Biochemist: The target is a DUF3284 domain-containing protein from Bacillota.

Target sequence: MKTTSTLDVSQEAFFDFLYLSIINDIKQSTQKNVSKDDITEGFEYKKTLANKMGRKGQVKVTLAELQPPTKYVAEFKSNQGINVISYEIESVNESQIKVTYTEEFIAADKLKDWNFKLLNFFYKKKSKKTIDATLKNIETYIKTKREEA

Starting minibinder: VENILFRNQDDFFELLLLIEEIDELAEEIRENGGSEEAREALREAIQPLGDYFDSDDGNEEYLDAVYDYLYKLERYLER

Predicted starting complex, target first:
């Protein structure tokens, strides 16, 4: 899965948002306050998620690559498989970036054949639409923070 | 704002957990005859599948995938 979008934000502002999001996720997941300096390549933490029926599962998050301000790669490992995401950021000018998002899911051997068609449709459909919406929400958030400052 | 970056991944893994629960209930019913409690749990677990998609242009493709999943699940339970 790969999608590319142009956002009307600076490269630095976008990458600062990535750091903020990671710091907040670590705090919500582990109750630990970390700084930007603590977040380096290879950093790992665990989070617990639940479905709508209350079934709980754990995900291990690994920051596989962290190359500010141009690249961020995260791995999300669970019993169901490994999801790998990447953000590649190119500056278009001082106020615009080109963001390339990549996502790949490597399913565990336990998934049934009848799940795979539904998962493939859900993954393809949701990732594309949801990523475009996510990038737009990030853009809006960053612009709102700049207006408040 | 805290979840903007991670919401897509969290939603995806929550769906995987739901599918895993459905599969385990179906396997239990198939292998062991399934109590009424297990059958009710299966019916309840299937209901939220619709919550993981928008109702936009992909609605017909989503419904086809869900119907195909439910059809195969029903066939599995009858074997």
């Amino acid at each position: 899965m790969k999608t590319t979008s142009t956002l009307d934000v600076s490269q630095e502002a976008f990458f600062d948002f990535l750091y903020l999001s990671i710091i907040n996720d670590i705090k919500q997941s582990t109750q630990k306050n970390v700084s930007k300096d603590d977040i380096t390549e290879g950093f790992e933490y665990k989070k617990t998620l639940a479905n709508k029926m209350g079934r709980k599962g754990q995900v291990k998050v690994t920051l596989a690559e962290l190359q500010p301000p141009t690249k961020y790669v995260a791995e999300f490992k669970s019993n169901q498989g490994i999801n790998v995401i990447s953000y590649e950021i190119e500056s278009v000018n001082e106020s615009q970036i080109k963001v390339t998002y990549t996502e790949e899911f490597i399913a565990a051997d336990k998934l049934k054949d009848w799940n795979f068609k539904l998962l493939n449709f859900f993954y393809k459909k949701k990732s594309k639409k949801t990523i475009d919406a996510t990038l737009k929400n990030i853009e809006t958030y960053i612009k709102t923070k700049r207006e408040e400052a | 704002v805290e979840n903007i970056l991670f919401r897509n991944q969290d939603d995806f893994f929550e769906l995987l957990l739901l599918i895993e629960e459905i599969d385990e209930l179906a396997e239990e019913i198939r292998e062991n005859g399934g109590s009424e409690e297990a059958r009710e749990a299966l019916r309840e677990a299937i209901q939220p599948l619709g919550d993981y998609f928008d109702s936009d242009d992909g609605n017909e493709e989503y419904l086809d995938a869900v119907y195909d999943y439910l059809y195969k699940l029903e066939r599995y339970l009858e074997r």

All structures and binding outcomes here are computed predictions, not measurements.

The first candidate carries E2P and L5I in the binder. E2 touches target N24, and L5 touches target L18, S21 and Y87. True or false: it binds about as well as the starting sequence?

Structural biologist: False; it is predicted to bind better and becomes the parent sequence. P2 adds target L20 and a backbone hydrogen bond to S21, while I5 meets F17, Y87 and I138. Branched isoleucine may suit that hydrophobic patch, though either replacement could be responsible.

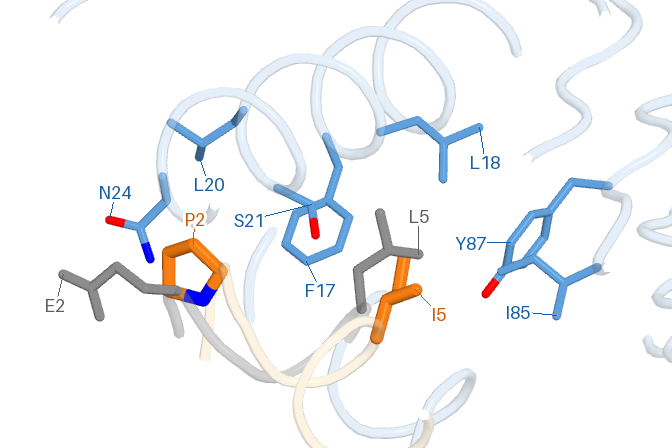
L5I and E2P near target F17, L20, S21 and Y87, with old side chains gray, new ones orange and target residues blue. The close-ups each come from a single predicted structure, whose polar contacts are dashed; a bond that most other predictions lack is treated as absent in the text.

Biochemist: What are E21D and D54E likely to do? E21 hydrogen-bonds to target N51 and touches M53; D54 grazes target K129.

Structural biologist: Likely diminish binding. D21 keeps the hydrogen bond and pairs with target R55, but leaves M53, while E54 has no lasting contact. The new salt bridge apparently isn't enough.

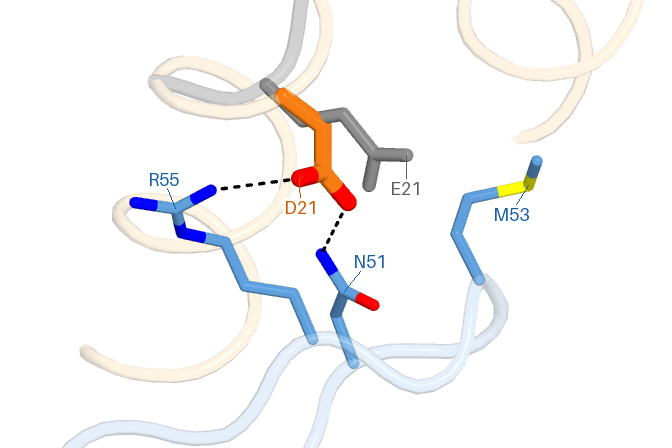
E21D beside target N51, M53 and R55.

Biochemist: Would F6S with Y62W disrupt binding? F6 rests against target S21, I22, D25 and F76; Y62 contacts target F121, K125 and K126.

Structural biologist: Yes, predicted binding suffers. S6 hydrogen-bonds to target D25 and K47, probably poor compensation for the ring's packing. W62 lies against target L118, F121 and F122 but loses tyrosine's hydrogen bonds.

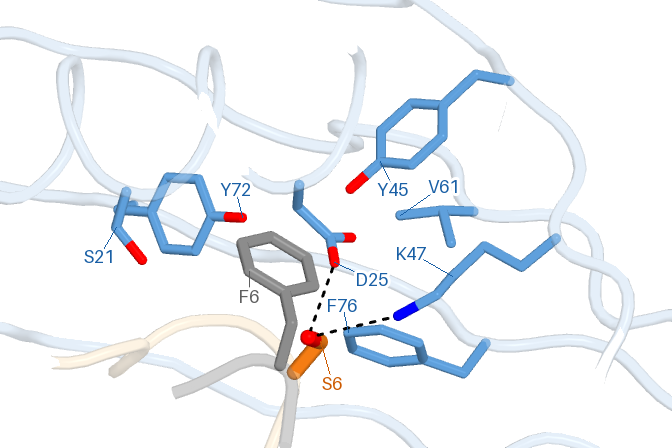
F6S near target S21, D25, K47 and F76.

Biochemist: I19 touches target N115, and A45 skims target M53. I claim I19Y with A45I binds like the parent sequence.

Structural biologist: False; it is predicted to bind worse. I45 settles against target M53, but Y19 finds no stable partner, perhaps because its ring fits poorly.

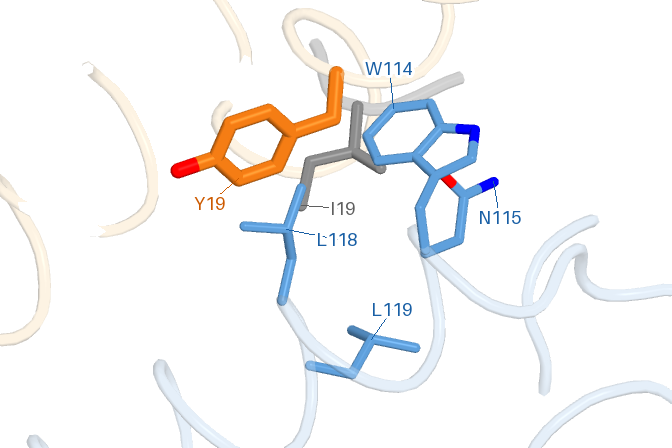
I19Y near target W114, N115 and L119.

Biochemist: What should F13Q and K72R do? F13 contacts target V59, F76, S78 and N83; K72 sits against target W114, near K117.

Structural biologist: Likely nothing, so the parent sequence stays. Q13 touches target L49 and V59, and R72 retains W114. The ring at binder position 13 seems dispensable.

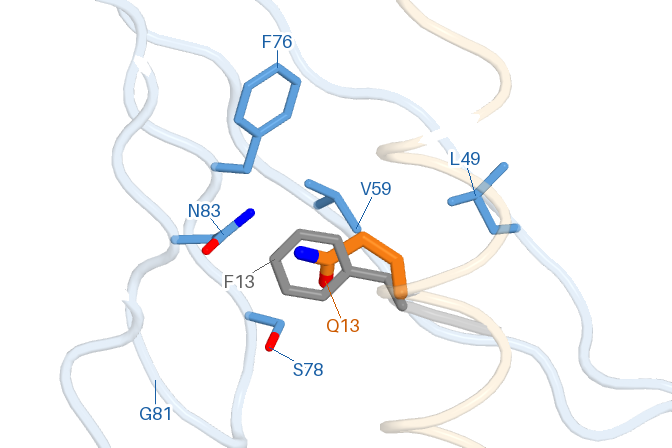
F13Q near target L49, V59 and F76.

Biochemist: Would Q9P with F53L hurt? Q9 touches target F76 and hydrogen-bonds to N83 and E103; F53 meets target L118 and F122.

Structural biologist: Yes, modelled binding weakens. P9 loses both hydrogen bonds and may strain the first helix, while L53 keeps only target F122. Either could explain it.

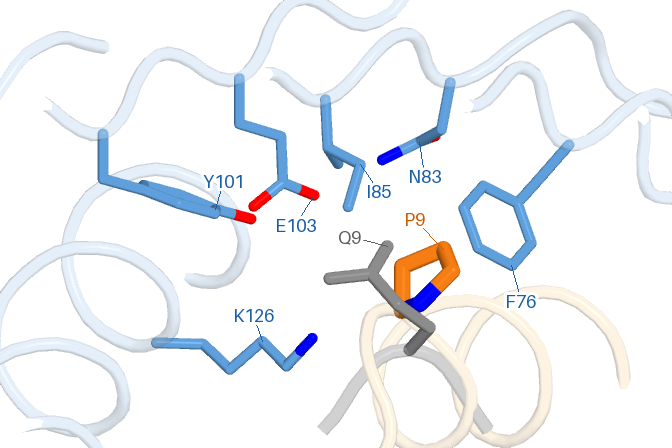
Q9P near target F76, N83 and E103.

Biochemist: Now E61I joins Y62W. Both old residues touch target F121; E61 pairs with K125, and Y62 hydrogen-bonds to the target backbone. True or false: binding stays level?

Structural biologist: True, the predictions are about equal, and neither is kept. Both retain target F121 and W62 adds F122, but the polar links go. That points to F6S as the likelier cause of the earlier decline.

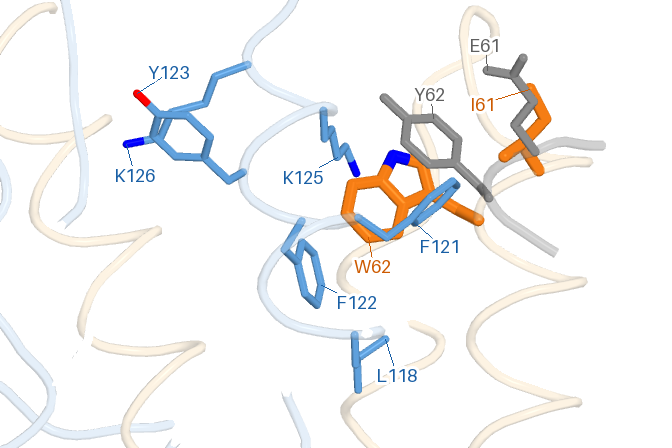
Y62W and E61I near target F121, F122 and K125.

Biochemist: What do you expect from V1I and I19S? V1 has no regular partner, and I19 touches target N115.

Structural biologist: Likely weaker binding. I1 just brushes target F17 and Y141, and S19 hydrogen-bonds to N115. Given the tyrosine result, binder position 19 may prefer a medium aliphatic side chain, though neither replacement appears alone.

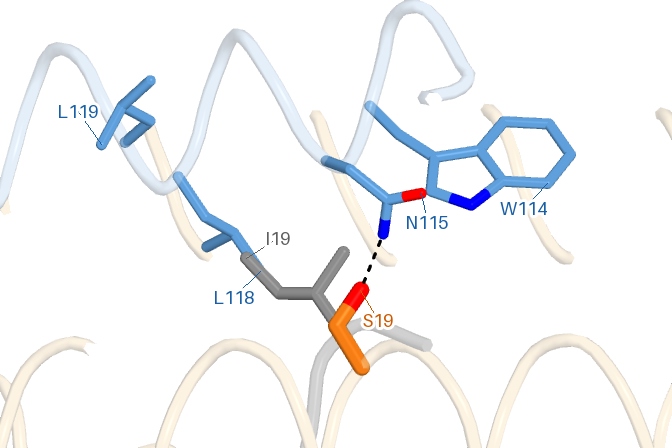
I19S near target N115 and L119.

Biochemist: Would P2Y with Y69M disrupt binding? P2 contacts target L20, S21 and N24; Y69, in the third helix, contacts target W114 and L118.

Structural biologist: Yes, according to the prediction. Y2 gains target F17 and Y141, but M69 loses W114, and binder E61 leaves target F121 and K125. Loosening that helix may outweigh the gains.

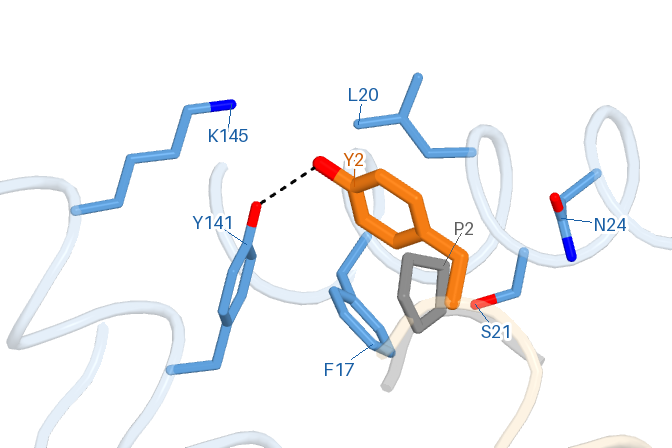
P2Y near target F17, L20 and Y141.

Biochemist: D10 pairs with target K47, touches L49 and lies near D25; D51 pairs with target K52. My claim is that D10E with D51N makes no difference.

Structural biologist: False; computed binding is worse. E10 keeps the same partners, whereas neutral N51 in the binder lets go of target K52. That lost salt bridge is a plausible cause.

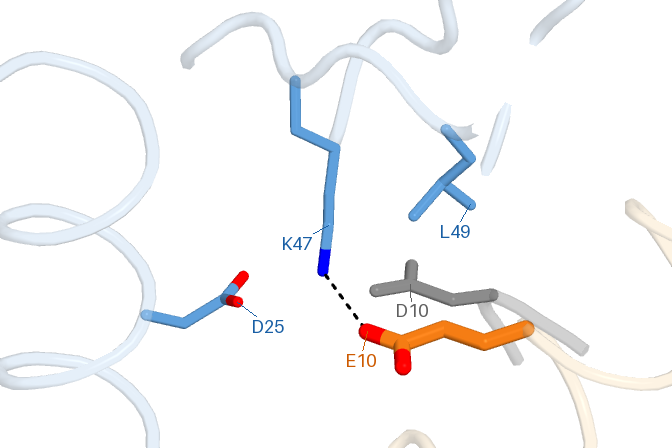
D10E beside target D25, K47 and L49.

Biochemist: What are I4L and V66F likely to do? I4 touches target T134 and N137, and V66 barely reaches target L118.

Structural biologist: Likely nothing. L4 meets target F17, N137 and I138, while F66 remains marginal. Either aliphatic side chain seems acceptable at binder position 4.

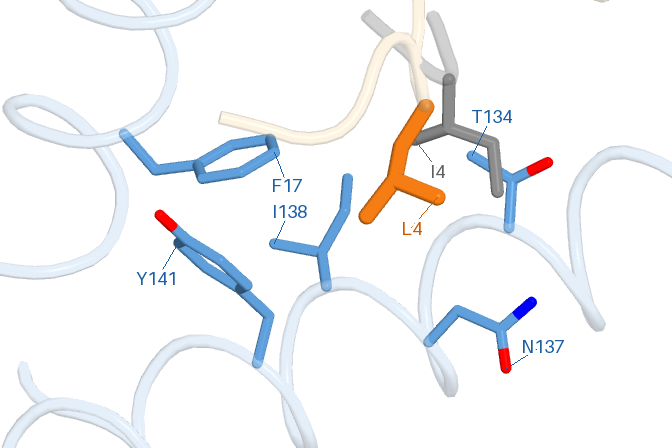
I4L near target F17, N137 and I138.

Biochemist: Would D51E with K72E hurt? D51 pairs with target K52, and K72 touches target W114 near the like-charged K117.

Structural biologist: No, predicted binding looks undisturbed. E51 preserves its salt bridge, fitting a preference for acid there. E72 keeps target W114 and pairs with K117, yet the candidate gains nothing overall and isn't kept.

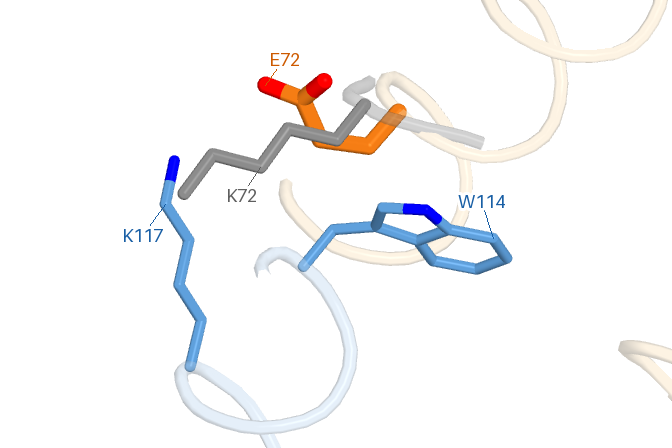
K72E beside target W114 and K117.

Biochemist: Next are D10S and L16M. D10 contacts target K47 and L49; L16 contacts target Q80, F105 and L119. True or false: this matches the parent sequence?

Structural biologist: False; it is expected to bind worse. S10 loses its contacts, including the salt bridge, and M16 touches only target S78 and Q80. Either loss could matter.

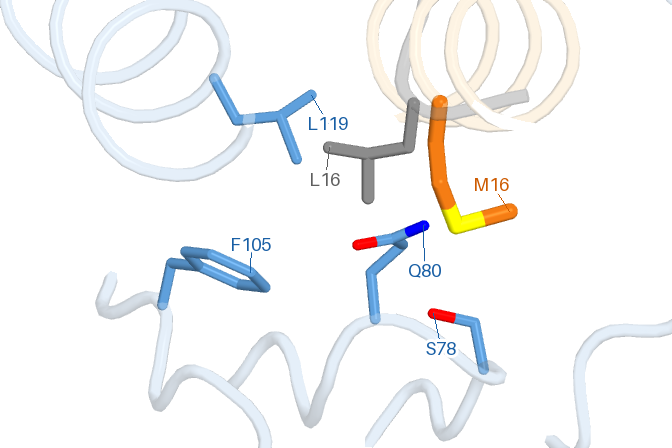
L16M near target S78, Q80, F105 and L119.

Biochemist: What about L16E, at that same site, with E44L? E44 only grazes target M53.

Structural biologist: Likely no change, though the binder shifts position; the parent sequence stays. E16 hydrogen-bonds to target S78 and touches Q80 and L118, while L44 has no steady partner. Those new contacts may offset leaving F105 and L119.

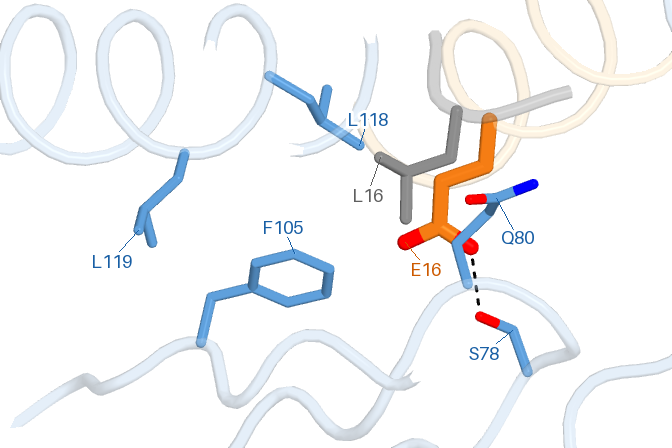
L16E near target S78, Q80 and L118.

Biochemist: Would L16D and E44D, replacing the same two residues, disrupt binding?

Structural biologist: Yes, modelled binding falls. D16 touches only target Q80, and D44 still skims M53. Aspartate may be too short to make glutamate's compensating contacts.

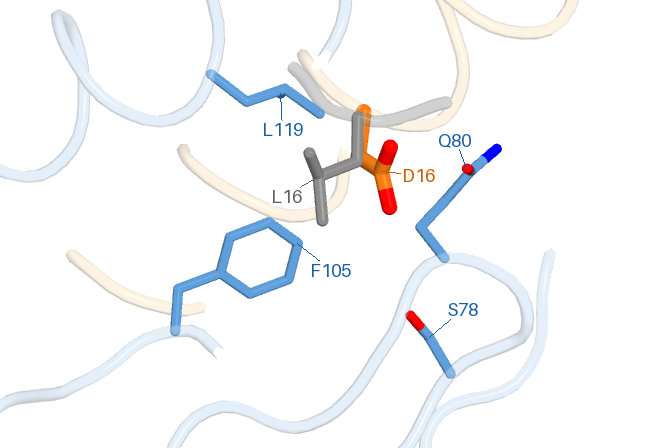
L16D near target Q80, F105 and L119.

Biochemist: F13Q returns, with L70M. F13 sits against target V59, F76, S78 and N83; L70 has no lasting target contact. I claim binding stays about equal.

Structural biologist: False; predicted binding improves, making this the parent sequence. Q13 again touches target L49 and V59, and M70 stays off the target. Since F13Q with K72R was neutral, L70M may help indirectly, but the contacts don't explain the gain.

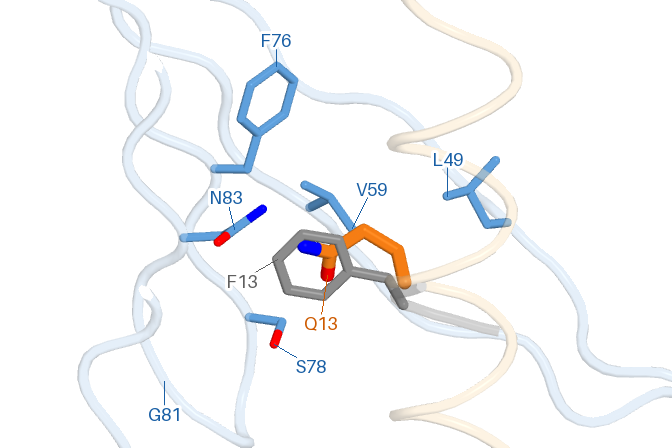
F13Q near target L49, V59 and N83.

Biochemist: What are V1S and F12I likely to do? V1 now touches target L20, and F12 contacts target N83, F105, F122 and Y123.

Structural biologist: Likely enhance binding, and both are carried forward. The S1 backbone hydrogen-bonds to target N137, and I12 meets F122 and K126. The smaller side chain may let the helix settle, as binder Q9 gains target I85, but the credit can't be divided.

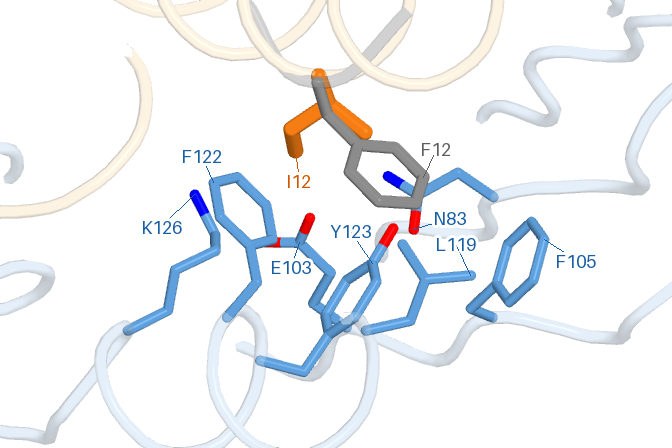
F12I near target F105, F122, Y123 and K126.

Biochemist: Would E21Q with A26L hurt? E21 hydrogen-bonds to target N51 and touches M53 and R55; A26 now touches target W114.

Structural biologist: Yes, predicted binding drops. Q21 keeps the hydrogen bond but loses target M53 and the negative charge near R55. L26 still touches W114, possibly crowding it.

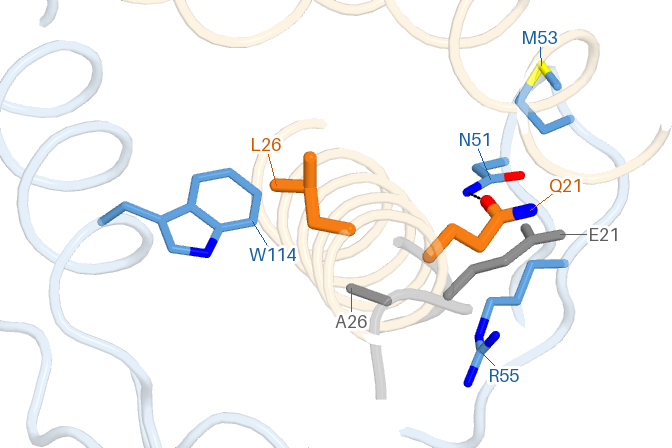
E21Q and A26L near target N51, R55 and W114.

Biochemist: Now A26L, beside target W114, comes with D56P; D56 has no regular target partner. True or false: binding matches the parent sequence?

Structural biologist: False; it is predicted to bind worse. L26 touches target W114, but binder D23 loses its hydrogen bond to that residue, while P56 remains without a partner. Two declines suggest leucine is too bulky here, though it never appears alone.

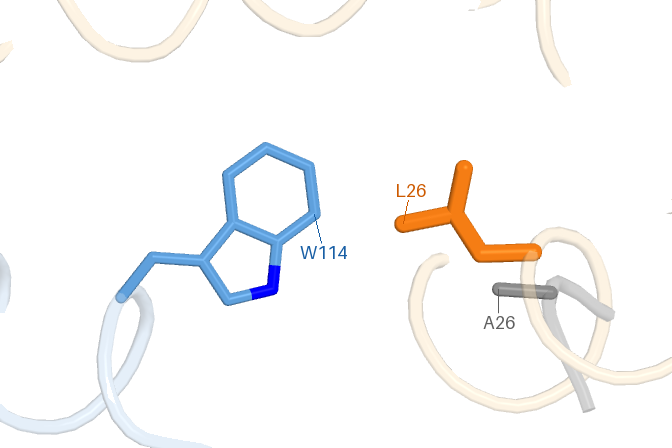
A26L beside target W114.

Biochemist: Which sequence comes out best?

Structural biologist: The one combining V1S, E2P, L5I, F12I, F13Q and L70M. Its interface is confidently modelled, and it is predicted to bind far better than the start.

Final sequence: SPNIIFRNQDDIQELLLLIEEIDELAEEIRENGGSEEAREALREAIQPLGDYFDSDDGNEEYLDAVYDYMYKLERYLER

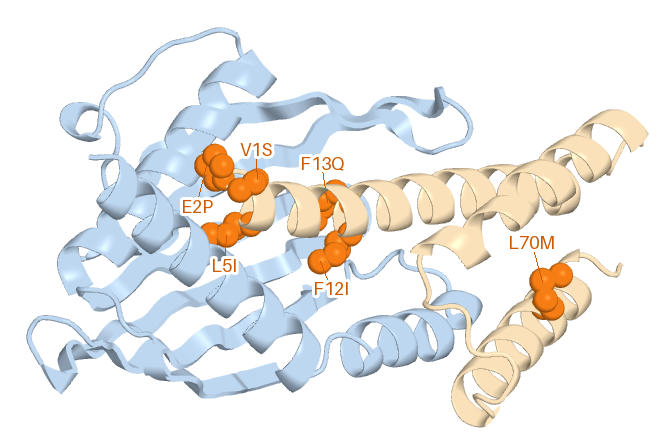
The final complex, with the target pale blue, the binder pale orange and side chains that differ from the start as orange spheres.

Biochemist: What does this target want from a binder?

Structural biologist: The predictions favor hydrophobic packing along the binder's first helix: I5 against target F17, Y87 and I138, aromatic F6 against I22 and F76, and aliphatic L16 and I19 against L119. Binder positions 12 and 13 don't need rings. Further along, aromatic F53, Y62 and Y69 cover the target's W114, L118, F121 and F122.

They also favor binder Q9 hydrogen-bonding to target N83, and acids facing the target's basic residues: D10 at K47, E20, E21 and E24 around R55, and D51 at K52.

Since replacements come in pairs, the cautions are inferences. In the binder, avoid serine at 6, proline at 9, aspartate at 16, tyrosine or serine at 19, bulk at 26, and losing the charge at 10 or 51. An extra contact or salt bridge doesn't by itself mean better predicted binding.